Biochemist: The target is OLC1v1015554C1 from Oldenlandia corymbosa var. corymbosa, possibly a single domain of it: MKMAMPKFEISFASSAQSVWMLILTLYFLAAGNGSMAVTMDAYLVFIDQPNGQEIMPFAVQILSSVLDSPTAAVKAIEYVQTFTGPGFSAVLTRDQASQLQSQPGVLSVEKTKKFSLD

The starting binder is a nanobody, numbered sequentially along the chain: QVQLQESGGGLVQAGGSLRLTCALSERISSNYMLGWFRQPPGKEREFVASLILSLGFIHYTDSVKGRFTISRDNAENTLYLQMNSLKTEDTAVYYCAAIPLSDSRVGDYEEYWGQGTQVTVSS

How does it sit?

Structural biologist: Its CDR2 lies against the target's helical P57, F58, V60, Q61 and S64. Binder M33 and F47 rest on target P70, while CDR3 reaches target E54 through P57, V60 and strand residue V80. All structures and binding outcomes here are computed, not measured.

Biochemist: The first trial is D103K in CDR3. The aspartate touches target E54, I55 and V80, and hydrogen-bonds to E54 through a backbone group and to the backbones of I55 and M56.

Structural biologist: Predicted binding is much weaker. The pose shifts and lysine only grazes target M56. Although its charge complements E54, it probably cannot replace a carboxylate accepting backbone hydrogen bonds.

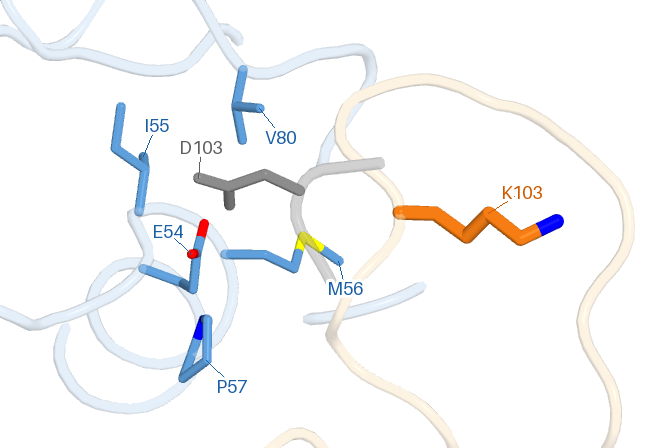
D103K, with the old side chain gray, the new one orange, and target residues including E54, I55 and M56 blue. Throughout, dashed lines are the polar contacts of just the one model drawn; the text goes by what most predictions agree on, which may be fewer bonds.

Biochemist: What about D103E, keeping the charge at that site?

Structural biologist: The modelled interaction gets weaker. Glutamate still bonds to target I55 and touches V80, but loses the bonds to E54 and M56. Its extra length seems to displace the loop.

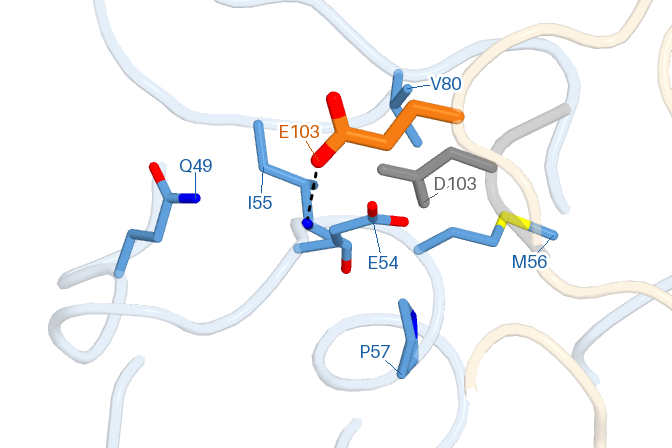
D103E near target E54, I55, M56 and V80.

Biochemist: And L55I+L101I? Binder L55 in CDR2 touches target Q53, P57, F58 and Q61; L101 in CDR3 touches P57 and V60.

Structural biologist: Predicted binding is stronger, and this becomes the template. The pose shifts, with the isoleucines giving up target Q53 and V60 but keeping the rest. Those contacts don't explain the gain, and neither replacement can be credited alone.

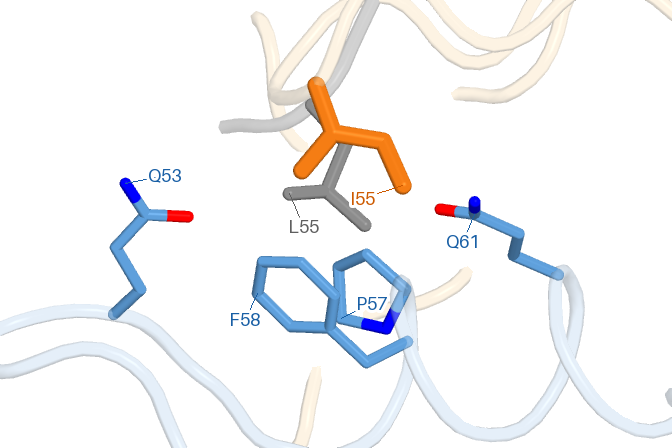
L55I near target Q53, P57, F58 and Q61.

Biochemist: D108P changes a CDR3 residue with no lasting target contact. What happens?

Structural biologist: Predicted binding is essentially unchanged, so the template stays. Proline also makes no steady contact, and the loop apparently tolerates its rigidity.

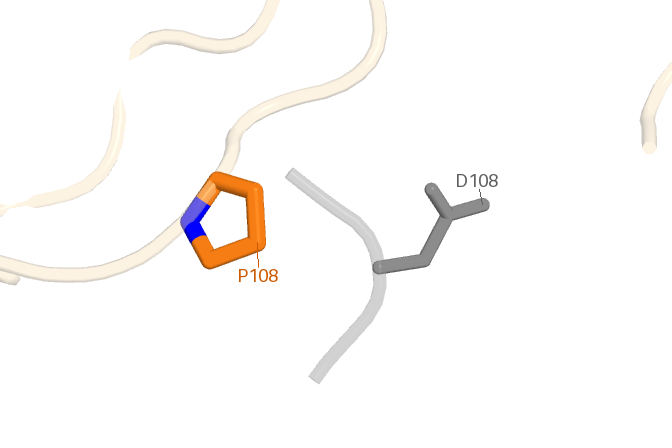
D108P, with the old binder overlaid on the new pose and no target residue close enough to draw.

Biochemist: How about I52M+S104R? I52 in CDR2 touches target V60, while S104 in CDR3 has no steady partner.

Structural biologist: The modelled interaction stays about the same, and neither is kept. Methionine adds target P57, binder I101 gains M56 and V60, and arginine finds no partner. More contact need not mean a better fit.

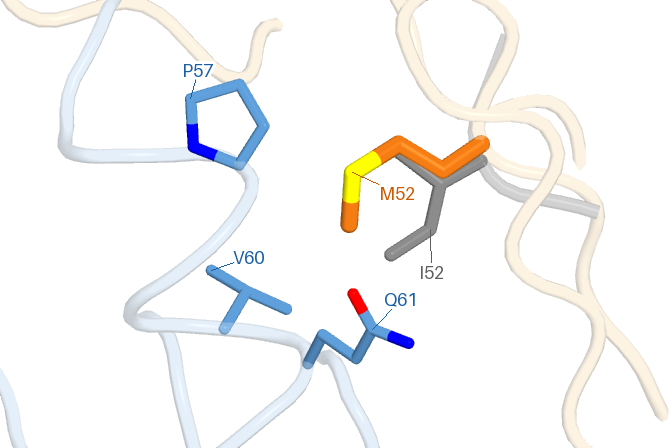
I52M near target P57, V60 and Q61.

Biochemist: Next is I101L+S102A. In the template, I101 touches target P57 and S102 hydrogen-bonds to target E54.

Structural biologist: This is predicted to weaken binding greatly. Leucine keeps P57, but alanine has no hydroxyl for E54, and binder D103 loses E54 too as the pose moves. I suspect the missing hydroxyl, though the pair doesn't isolate it.

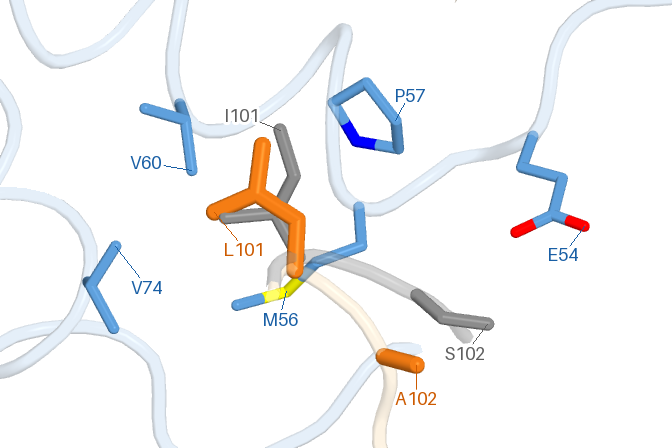
I101L+S102A near target E54, M56, P57 and V60.

Biochemist: What does H59N do? That CDR2 histidine lies against target S64 and P70.

Structural biologist: It is predicted to strengthen binding and joins the template. Asparagine merely brushes S64. The smaller side chain may let the binder settle differently, but the contacts give no clear reason.

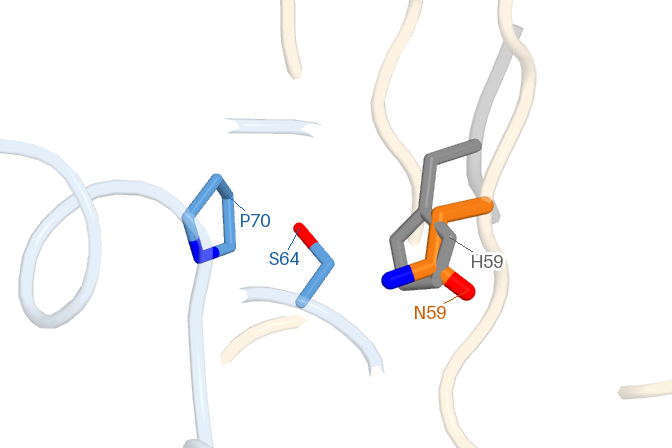
H59N near target S64 and P70.

Biochemist: Then P100R+I101L+E111D, all in CDR3? P100 has no steady contact, I101 touches target P57, and E111 forms a salt bridge with target K75.

Structural biologist: The modelled interaction gets stronger, and all three enter the template. In the shifted pose, leucine covers target M56, P57 and V60, while R100 and D111 make no steady contact. Broader hydrophobic packing may outweigh the lost salt bridge, but the replacements' effects are not separated.

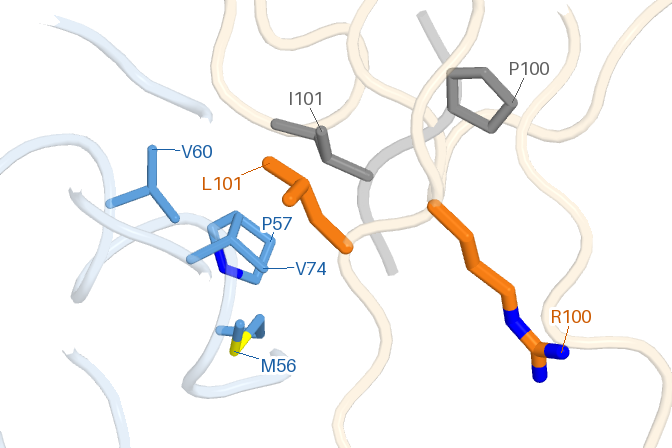
I101L and P100R near target M56, P57, V60 and V74.

Biochemist: What of N59H+D103K? N59 skims target S64, and D103 holds its bonds to target E54, I55 and M56.

Structural biologist: Predicted binding is far weaker. Histidine regains target P70, and lysine bonds instead to the backbones of target V74 and I77, while binder S102 loses E54. Both residues were unfavorable in earlier comparisons, so both may contribute.

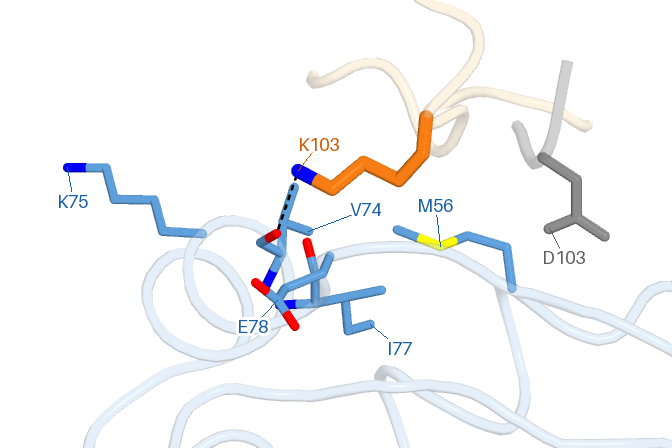
D103K near target M56, V74 and I77, with the old binder overlaid on the new pose.

Biochemist: And S102F alone, replacing the serine bonded to target E54?

Structural biologist: The modelled interaction gets much weaker, with no reliable placement of the binder. Phenylalanine cannot donate that hydrogen bond and may be too bulky.

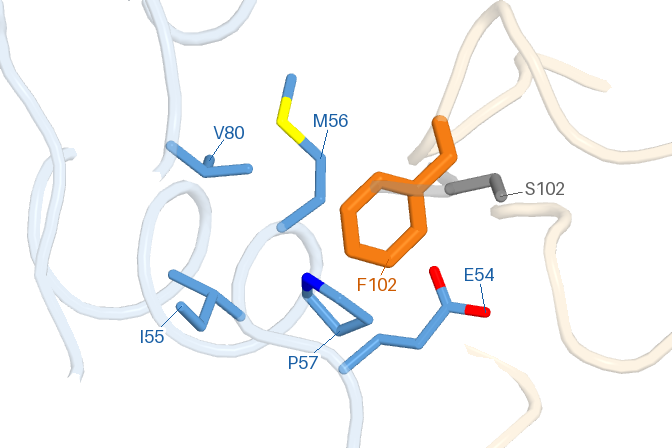
S102F overlaid on the earlier pose, near target E54, I55 and M56.

Biochemist: Consider N59Y+D103Y, putting rings beside target S64 and at the aspartate's backbone-binding site.

Structural biologist: The pair is predicted to weaken binding. Y59 touches target S64, S69 and P70, and Y103 moves to target E78, Y79 and V80. That packing probably fails to repay the lost hydrogen bonds and the contacts shed around target M56 to F58.

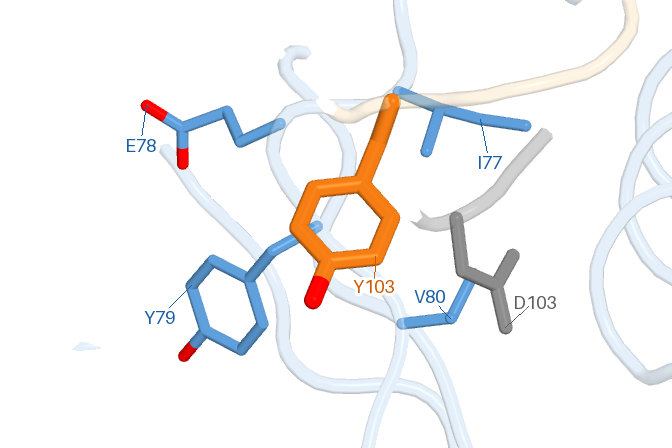
D103Y near target E78, Y79 and V80, with the old binder overlaid on the new pose.

Biochemist: How does F57L+D108S fare? Binder F57 in CDR2 lies on target Q61 and S64; D108 has no steady partner.

Structural biologist: Predicted binding is much weaker. Leucine keeps only Q61, and binder I52 and I55 lose target P57 and F58, respectively. Since S108 makes no steady contact and proline was tolerated there, losing the broad ring is the likelier cause.

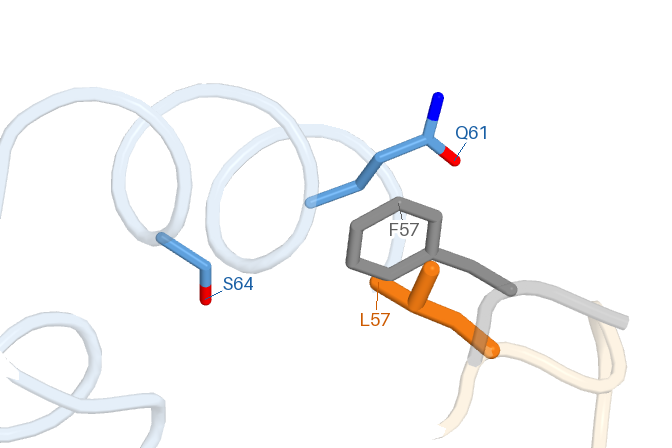
F57L near target Q61 and S64.

Biochemist: What about I55A? The binder's isoleucine sits against target P57, F58 and Q61.

Structural biologist: It is predicted to weaken binding sharply, and no pose can be trusted. A methyl group is probably too small for a patch that leucine and isoleucine both cover.

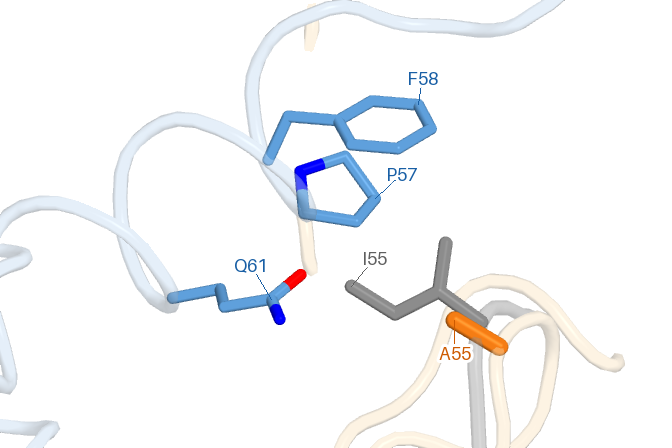
I55A overlaid on the earlier pose, near target P57, F58 and Q61.

Biochemist: Now I55L+D103P+D108M, changing that same isoleucine, the hydrogen-bonding aspartate and the noncontacting D108?

Structural biologist: The modelled interaction gets far weaker. Leucine trades target Q61 for Q53, proline touches target M56 and Y79, and M108 has no steady partner. Proline lacks both a carboxylate and a backbone NH, making it my main suspect.

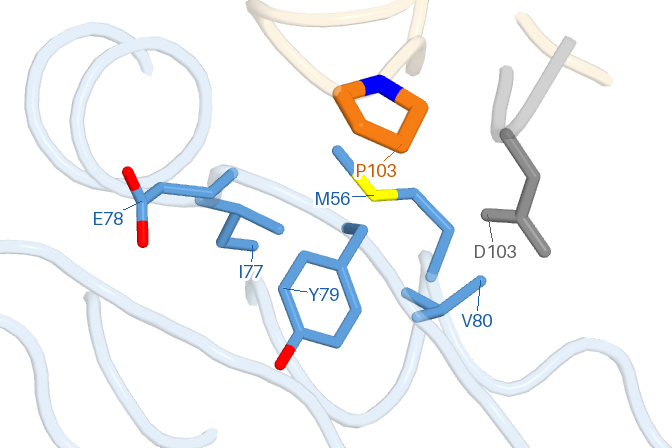
D103P near target M56 and Y79, with the old binder overlaid on the new pose.

Biochemist: And I52W+S54F+S102Y? Binder I52 touches target P57 and V60, S54 grazes P57, and S102 bonds to E54.

Structural biologist: Predicted binding is much weaker, and the pose is uncertain. The large rings may crowd the interface, though an aromatic at 102 was already damaging alone.

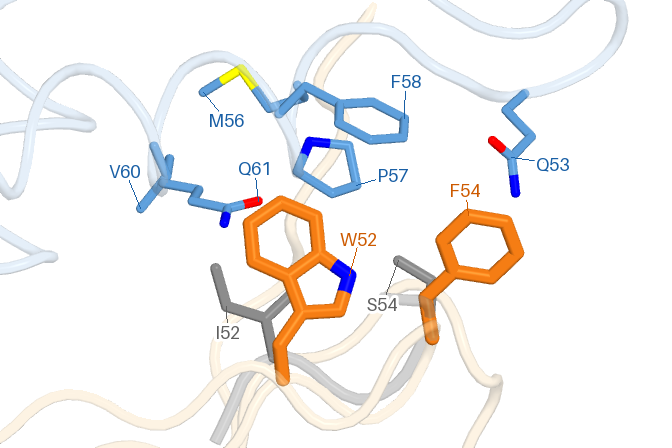
I52W and S54F overlaid on the earlier pose, near target P57, F58, V60 and Q61.

Biochemist: What happens with S102K+D108Q, replacing target E54's serine partner and the noncontacting aspartate?

Structural biologist: This is predicted to weaken binding severely. Lysine only brushes target E54 and M56, and glutamine grazes V74. Opposite charge apparently cannot substitute for a short, well-placed hydroxyl.

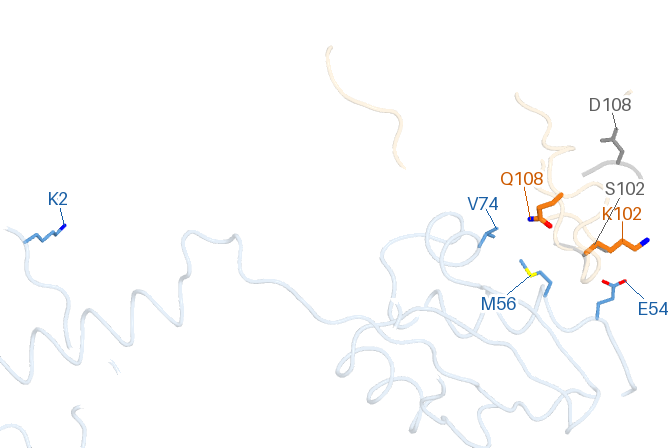
S102K+D108Q near target E54, M56 and V74.

Biochemist: How about E110L+Y112G? Neither CDR3 residue steadily touches the target.

Structural biologist: The modelled interaction gets weaker. Nor do the new residues touch it, yet the pose shifts and adds contacts elsewhere. The contacts don't explain the loss; perhaps the original residues support the loop's shape.

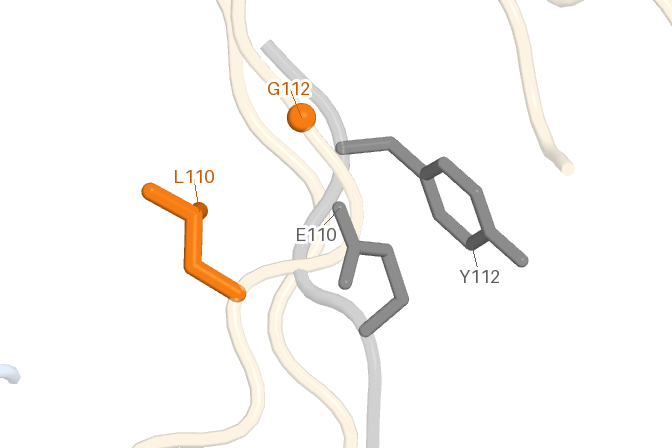
E110L+Y112G, with the old binder overlaid on the new pose and no target residue close enough to draw.

Biochemist: And I52L, at the residue lying on target P57 and V60?

Structural biologist: Predicted binding is far weaker. Leucine keeps both partners, but the pose moves and binder S102 loses target E54. Its differently placed branch may force an adjustment that flexible methionine avoids.

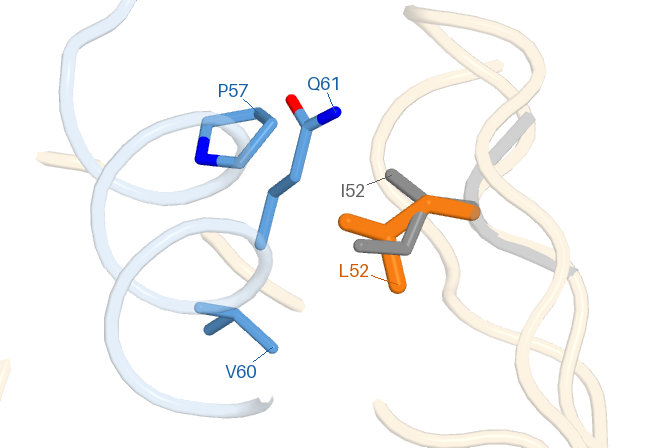
I52L near target P57, V60 and Q61.

Biochemist: Which design comes out best overall?

Structural biologist: The template carrying L55I+H59N+P100R+E111D, with position 101 back to leucine. Its predicted binding is much stronger than the starting design's, and its interface is modelled with confidence: QVQLQESGGGLVQAGGSLRLTCALSERISSNYMLGWFRQPPGKEREFVASLILSIGFINYTDSVKGRFTISRDNAENTLYLQMNSLKTEDTAVYYCAAIRLSDSRVGDYEDYWGQGTQVTVSS

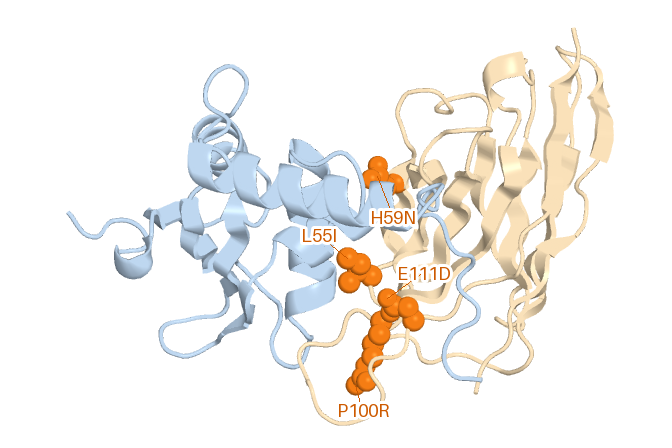
The final complex, with the target pale blue, the binder pale orange, and side chains differing from the start as orange spheres.

Biochemist: So what does this target want from a binder?

Structural biologist: The predictions favor short polar side chains in CDR3: S102 bonding to target E54, and D103 to the backbones of target I55 and M56. They favor hydrophobic cover of target M56 through Q61 by binder I52, I55 and L101, with binder F57's ring on Q61 and S64. Binder M33, F37 and F47 cover target S69 to T71, and asparagine is preferred to histidine at 59.

They argue against lengthening, enlarging or reversing the charge of D103, replacing S102, shrinking binder I55 or putting leucine at 52. Less certainly, they discourage losing binder F57's ring or changing E110 and Y112 together.